Substitutions in an antibody Fv against a Micromonospora excisionase family DNA binding protein

Target sequence: MSEKWLTIDDLAELLNVKRTWVRDKVTARVLPHRRVGGVRFTPKDVAAIEEMFFEPAITDTPSRAAARTRQAAA

Starting Fv, numbered sequentially along each chain: VH: QVQLQESGGGLVQPRGSLKLSCAASGFTFSDRSMNWVRQAPGKGLEWVARIDSKSDNYATYYADSVRDRFTISRDDSQSMLYLQMNNLKTEDTGIYYCVRQLDPNIMLYWGQGTTLTVSS VL: DIQLTQSPSSLAVSAGEKVTMNCKSSQNLYDSFNGVDSLAWYRQKPGQSPKLLIYWATFRLSGVPDRFTGSGSGTDFTLTISSVQAEDLAVYYCKQSGSLTTFGGGTKLEIK

Computed backbone of the complex, before any changes:
């Protein structure tokens, strides 16, 4: 079986960050992960991690302008 | 920094043989599945073969177009990937890329390629 | 074996325009164990090796500009470039990893 969840090293390469950054964030319980004999990241964990660091672009497209108006009430 | 450097391409006659090499550095080679992907002149990409890591018992997989003619192998002590190509055909002509994957869907690192020409 | 059909085979647009290209798989690529589609997108600029853009159908690789968006599921997938730049001149390939590995035929994008 060749499919496997990503390791700390895999995630660091995928995100283009240092391995120690990933390890420290796991130790601090900042990054969602699994412990199955070692630290692993499922696709669901990767999705959650990407959402944590998403910073929306400043853009003024017609669809975004409409959505921005409705969301500003929050 | 991950580096992959292919070598061993050249001009070969049909039904000839050639062995490609890929030197890898900047990562623990024995932990990674490695692939060969080729591209005929002016054409698209074609996956050729994969060899899995030591922990997956070095399992090998081949595209139907090369099965029984090509052999993928590796030497973890030297961080080398190989492709032995036998009974070469003109349709085997192209650029051959050494590719490291993190996951079968994620072929993150590609070498610069080495060119094979099969011509009479 | 899984076949991938990309369309269009080529197109030319002006900088700033939106581009949509499609990839259709002969088989469903959804991986129920991992909850993702086994489809990726690669870009190959002239004279260069391919580079990964999108993995698991919709995940943008770190460093890829946010104008690139992967969407779709199952058998039908789309790569969208919201505002094409001159450096986006390339051939774009989809790739499946549901059963071994297969690339699509590519979509060549030219900038007028």
């Amino acid at each position: 079986m060749s499919e496997k969840w990503l390791t700390i090293d895999d995630l660091a390469e995928l995100l283009n960050v240092k391995r120690t950054w990933v390890r420290d964030k796991v130790t601090a319980r900042v990054l969602p992960h699994r412990r199955v004999g070692g630290v692993r990241f499922t696709p669901k964990d990767v999705a959650a991690i990407e959402e944590m660091f998403f910073e929306p672009a400043i853009t003024d497209t017609p669809s975004r302008a409409a959505a921005r108006t409705r969301q500003a009430a929050a | 920094q991950v580096q992959l450097q292919e070598s061993g391409g050249g001009l070969v006659q049909p039904r000839g043989s050639l062995k490609l090499s890929c030197a890898a550095s900047g990562f623990t080679f024995s932990d990674r599945s490695m692939n060969w992907v080729r591209q005929a002149p002016g054409k698209g990409l074609e996956w050729v073969a994969r060899i899995d890591s030591k922990s997956d018992n070095y399992a090998t997989y081949y595209a139907d177009s090369v099965r029984d003619r090509f052999t993928i192998s590796r030497d973890d002590s030297q961080s080398m990937l190989y492709l032995q190509m036998n009974n070469l055909k003109t349709e085997d002509t192209g650029i051959y890329y050494c590719v490291r994957q993190l996951d079968p869907n994620i072929m993150l690192y590609w070498g610069q390629g080495t060119t094979l020409t099969v011509s009479s | 074996d899984i076949q991938l059909t990309q369309s269009p085979s080529s197109l030319a647009v002006s900088a700033g325009e939106k581009v949509t290209m499609n990839c259709k798989s002969s088989q469903n690529l959804y991986d129920s164990f991992n909850g993702v589609d086994s489809l990726a997108w690669y870009r190959q600029k002239p004279g260069q090796s391919p580079k990964l853009l999108i993995y698991w159908a919709t995940f943008r690789l770190s460093g890829v500009p946010d104008r690139f968006t992967g969407s779709g599921s199952g058998t039908d997938f789309t790569l969208t470039i919201s505002s094409v730049q001159a450096e986006d001149l390339a051939v774009y390939y989809c790739k499946q990893s549901g059963s071994l590995t297969t690339f699509g035929g590519g979509t060549k994008l030219e900038i007028k």

All structures and binding effects here are computed predictions, not measurements.

In the starting design, VH R100 forms a salt bridge with target E13, which VH L108 also touches, while VL W56 and F59 cover target P43, V46 and A47. Does changing VH R to H at position 100 and L to R at 108, with VL W to Y at 56 and F to Y at 59, make the binder stickier?

Result: No, it is predicted to be far less sticky, and no reliable pose emerges. Disturbing a charge pair and a hydrophobic patch together may be too much.

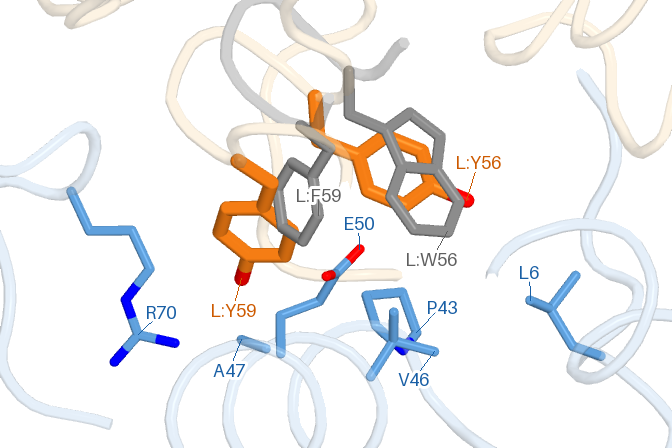
VL F59Y and W56Y near target P43, V46 and A47, with old side chains gray, new ones orange and target residues blue. Here and below, any dashes link polar atoms that lie close in one sampled model; the text goes by what most predictions agree on, which may be fewer bonds.

VH R32 pairs with target D10, VL F33 rests on target W5, and VH Q101 and N105 make no lasting contact. Does affinity go up or down with VH R to Y at position 32, Q to E at 101 and N to P at 105, plus VL F to Y at 33?

Result: Predicted affinity falls sharply, with no dependable pose. Added negative charge near an acidic helix, or proline constraining CDR-H3, could be responsible.

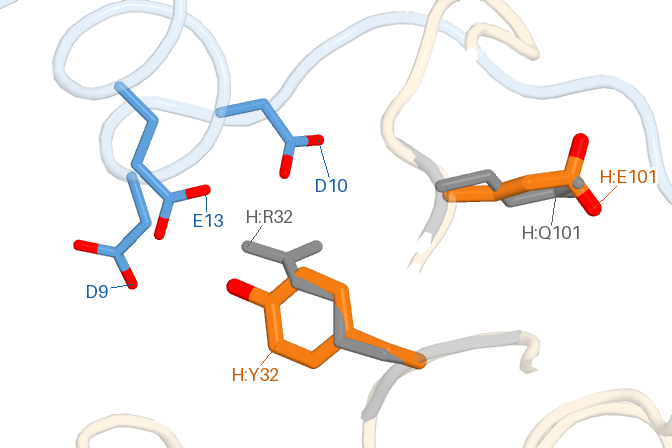
VH R32Y and Q101E, overlaid on the earlier pose, near target D9, D10 and E13.

VL S62 touches target L15 and hydrogen-bonds to its backbone. How would S to T at position 62 change engagement?

Result: Predicted engagement is essentially unchanged, so the starting design stays. Threonine lies against target L15 and N16, perhaps offsetting the lost hydrogen bond.

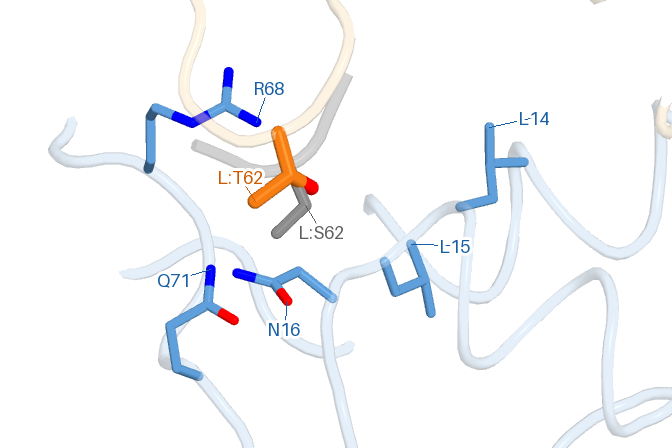
VL S62T beside target L14, L15 and N16.

VH D103, in CDR-H3, only grazes target K4, and VL V36, in CDR-L1, touches target P43. True or false: VH D to H at position 103 with VL V to I at 36 strengthens binding.

Result: True, predicted binding improves greatly, and this variant becomes the current lead. H103 lies along target E3, K4 and L6, hydrogen-bonding to E3 and the K4 backbone. I36 reaches target E3 as well as P43, and VL S38 gains a hydrogen bond to E3. Removing a negative charge near that glutamate probably helps, though the substitutions are not tested separately.

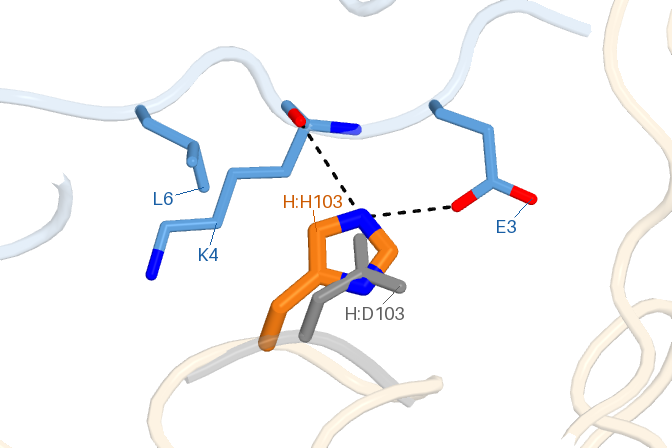
VH D103H with target E3, K4 and L6.

VH R32 now pairs with both target D10 and E13, while VH N105 still has no steady partner. Is binding preserved, improved or reduced following R to Y at position 32 and N to S at 105?

Result: Reduced, the prediction says. Y32 makes one hydrogen bond to target D10, and S105 hardly reaches target E3. That seems a poor exchange for two salt bridges in this setting.

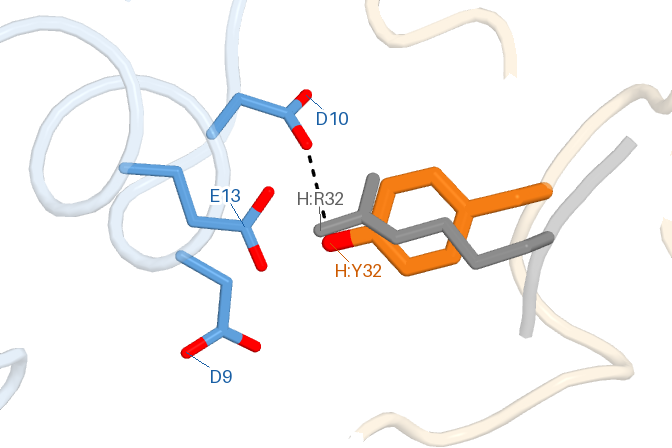
VH R32Y facing target D9, D10 and E13.

VH L102 touches target D10 and VH Y109 grazes target E13. VL D31 sits against the like-charged target E3, and VL F59 covers target V46, A47 and E50. Would you keep a variant with VH L to I at position 102 and Y to Q at 109, plus VL D to Y at 31 and F to L at 59?

Result: Drop it; predicted binding suffers. I102 adds target L14 and Q109 still grazes E13, but Y31 finds no steady partner and L59 retains only A47. Leucine may be too small to span that helix face.

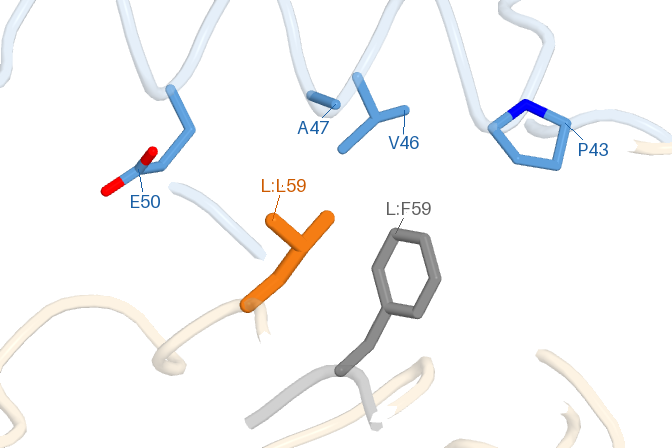
VL F59L over target P43, V46, A47 and E50.

Besides VH R32 and Y109 at the acidic helix, the current lead has VL W56 on target L6, P43 and V46, and VL S62 bonded to target L15. Is it stickier with VH R to S at position 32 and Y to R at 109, plus VL W to M at 56 and S to E at 62?

Result: No, it is modelled as much less sticky, without a credible pose. Losing both the salt bridges and the broad tryptophan ring is a plausible cause.

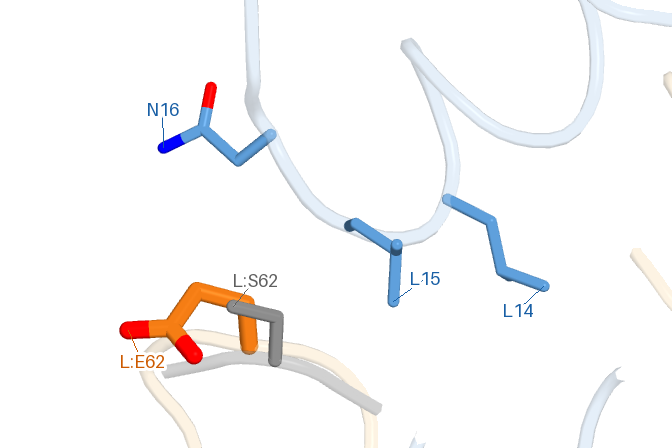
VL S62E, overlaid on the earlier pose, near target L14, L15 and N16.

VL N34 hydrogen-bonds to target W5, and both it and VL I36 touch target P43. Framework residue VL Y55 bonds to target E50 and rests on L14, which VL L61 brushes. Which way does affinity move with N to V at position 34, I to L at 36, Y to L at 55 and L to I at 61?

Result: Steeply down in the prediction, and the pose is uncertain. Valine and leucine cannot supply the side-chain hydrogen bonds of N34 and Y55, which may explain it.

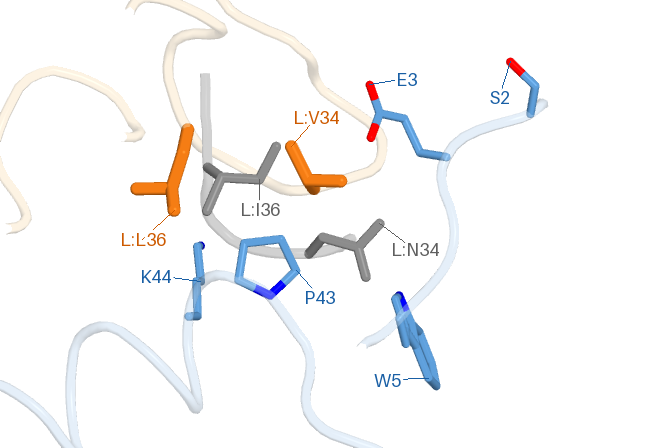
VL N34V and I36L near target E3, W5 and P43.

VH R32 holds target D10 and E13, VH Y109 grazes E13, and VH D56 and P104 have no stable contacts. How would R to Y at position 32, D to E at 56, P to T at 104 and Y to F at 109 change engagement?

Result: They strengthen predicted engagement, giving a new current lead. The longer E56 forms a salt bridge with target K4, T104 lies along target E3 through L6, and F109 settles against target E13. VH H103 trades its bonds to target E3 and K4 for one to T7. Y32 only skims the acidic helix, so the gains elsewhere presumably outweigh its lost salt bridges.

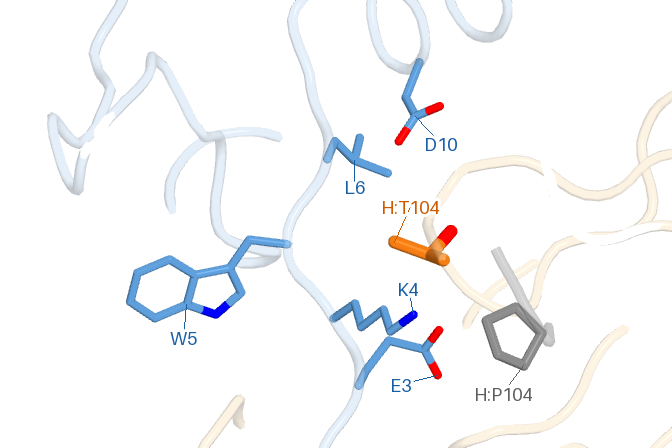
VH P104T, with the old binder overlaid on the new pose, near target E3, K4, W5 and L6.

VH N105 now hydrogen-bonds to target E3 through its backbone. True or false: N to S at position 105 strengthens binding.

Result: True, computed binding improves, and this becomes the current lead. Serine keeps the backbone bond and adds its own, while VL W56 also bonds to target E3. A short hydroxyl appears to suit this carboxylate. Serine hardly reached it in the earlier variant, so the benefit may depend on the reshaped loop.

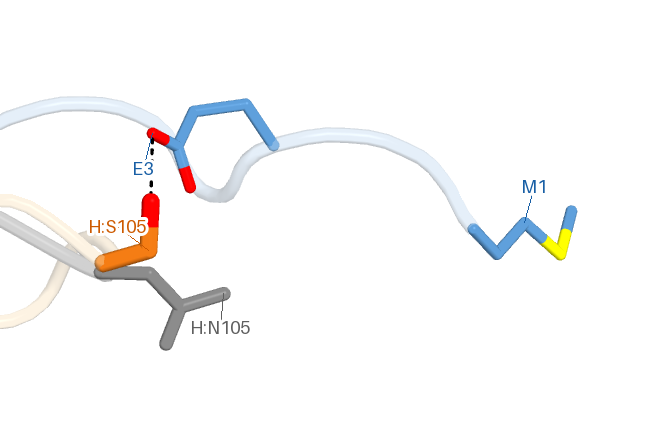
VH N105S near target M1 and E3.

VH L108 and F109 rest on target E13, VL L61 on target L14, and VL S62 on target L15. Is binding preserved, improved or reduced following VH L to V at position 108 and F to V at 109, plus VL L to Y at 61 and S to R at 62?

Result: Predicted binding is greatly reduced. R62 gains hydrogen bonds to target N16 and the E13 backbone, but V109 scarcely reaches E13, and VH L102 and I106 lose target E13 and L14, respectively. Looser CDR-H3 packing probably outweighs the new bonds.

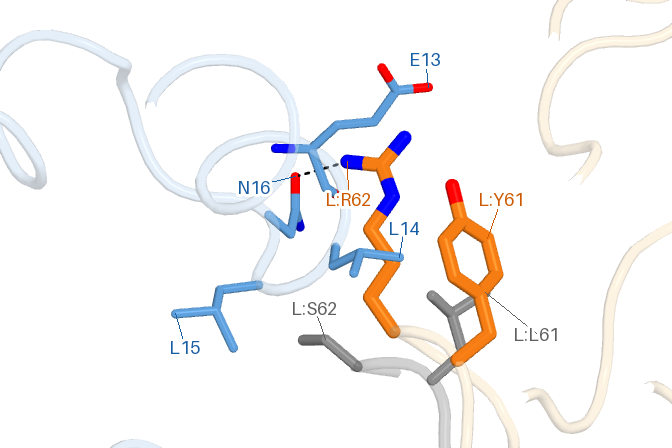
VL S62R and L61Y beside target E13, L14, L15 and N16.

VH L108 lies against target E13. Would you keep or drop a variant with only L to F at position 108?

Result: Drop it; predicted binding suffers badly. Phenylalanine still touches E13, but VH L102 no longer does. The ring may fit less well than leucine, though the contacts hardly explain so large a loss.

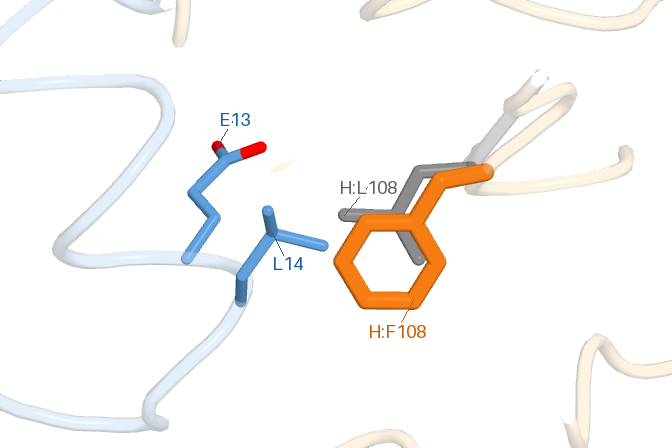
VH L108F beside target E13 and L14.

VL I36 touches target P43, and VL Y55 rests on target L14 while bonding to E50. Do I to L at position 36 and Y to F at 55 make the binder stickier?

Result: No, less sticky by prediction. L36 reaches target E3 and P43, and F55 keeps L14, but the E50 bond disappears along with VL contacts to target S2. The missing hydroxyl is a likely contributor.

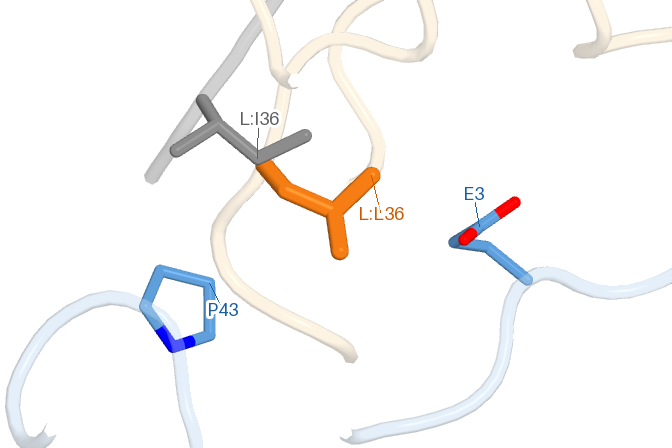
VL I36L with target E3 and P43.

With VH L108 on target E13 and VL Y55 on target L14 and E50, do VH L to Y at position 108 and VL Y to L at 55 push affinity up or down?

Result: Down, as modelled. Y108 bonds to the target E13 backbone and touches L14, while VH I106 loses L14. L55 cannot bond to target E50, again suggesting that the hydroxyl matters.

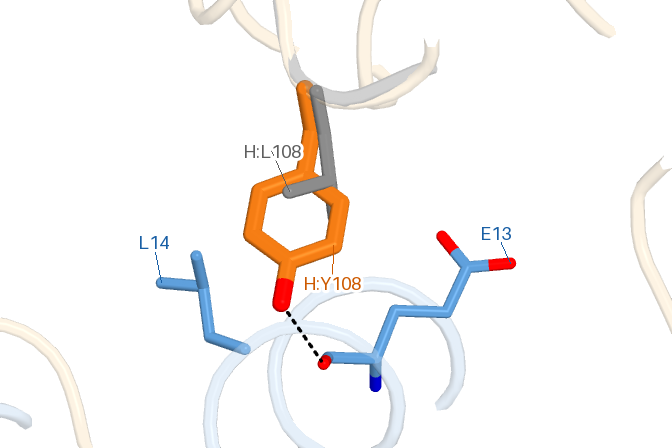
VH L108Y beside target E13 and L14.

VL D31 touches target S2 and hydrogen-bonds to the E3 backbone. How would D to L at position 31 change engagement?

Result: It weakens predicted engagement. Leucine touches target M1, S2 and E3 but loses the bond, and VL F33 and N34 both let go of target W5. Aspartate seems to hold CDR-L1 in register with the target's N-terminus.

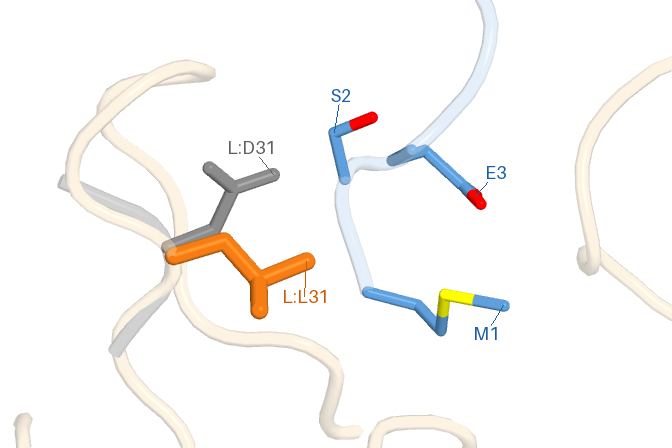
VL D31L against target M1, S2 and E3.

VH Y32 skims target D9, D10 and E13. True or false: Y to D at position 32 strengthens binding.

Result: False; predicted binding gets much weaker. Aspartate sits close to target D10, and VH L102, H103 and T104 lose contacts with target E13, T7 and K4, respectively. Charge repulsion probably unsettles the interface.

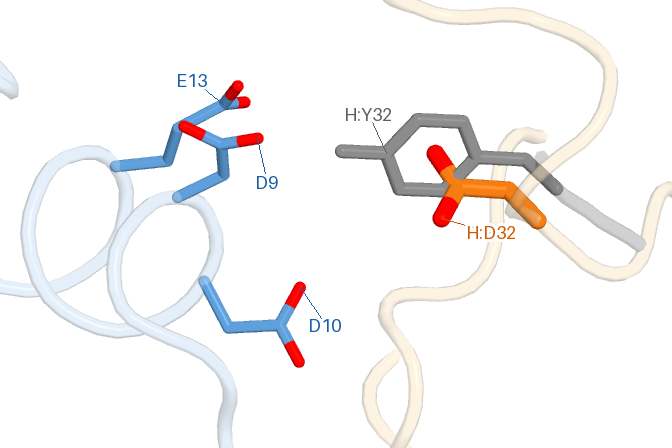
VH Y32D facing target D9, D10 and E13.

The best design overall is predicted to bind far better than the start, in a confidently modelled pose. It carries VH R32Y, D56E, D103H, P104T, N105S and Y109F, plus VL V36I.

Final sequence: VH: QVQLQESGGGLVQPRGSLKLSCAASGFTFSDYSMNWVRQAPGKGLEWVARIDSKSENYATYYADSVRDRFTISRDDSQSMLYLQMNNLKTEDTGIYYCVRQLHTSIMLFWGQGTTLTVSS VL: DIQLTQSPSSLAVSAGEKVTMNCKSSQNLYDSFNGIDSLAWYRQKPGQSPKLLIYWATFRLSGVPDRFTGSGSGTDFTLTISSVQAEDLAVYYCKQSGSLTTFGGGTKLEIK

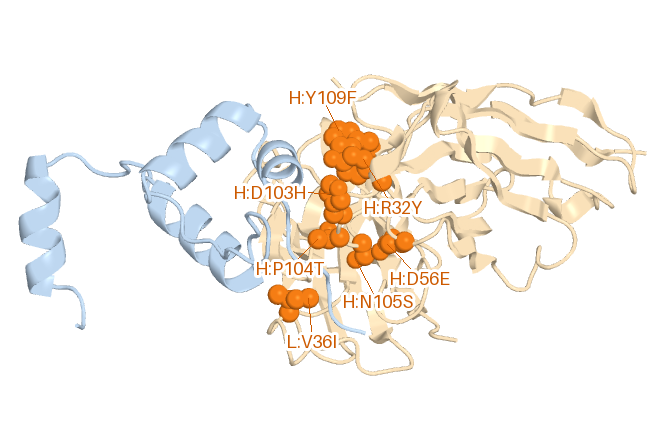
The final complex, with the target pale blue, the binder pale orange and side chains that differ from the start as orange spheres.

What does this target want from a binder? Along its N-terminal loop, the predictions favor polar partners: VH H103 for target T7 and neighbouring D10, small hydroxyl-bearing VH T104 and S105 around target E3, VH E56 for target K4, and VL D31 and N34 for the E3 backbone and W5. On the helix spanning target D10 to L15, they favor VH R100 paired with E13, surrounded by hydrophobic VH L102, I106, L108 and F109. Over target P43, V46 and A47 they favor broad aromatics, VL W56 and F59, with the VL Y55 hydroxyl reaching target E50.

Many of these preferences rest on combined substitutions. Single substitutions argue most directly against an acid at VH 32, phenylalanine at VH 108 and leucine at VL 31.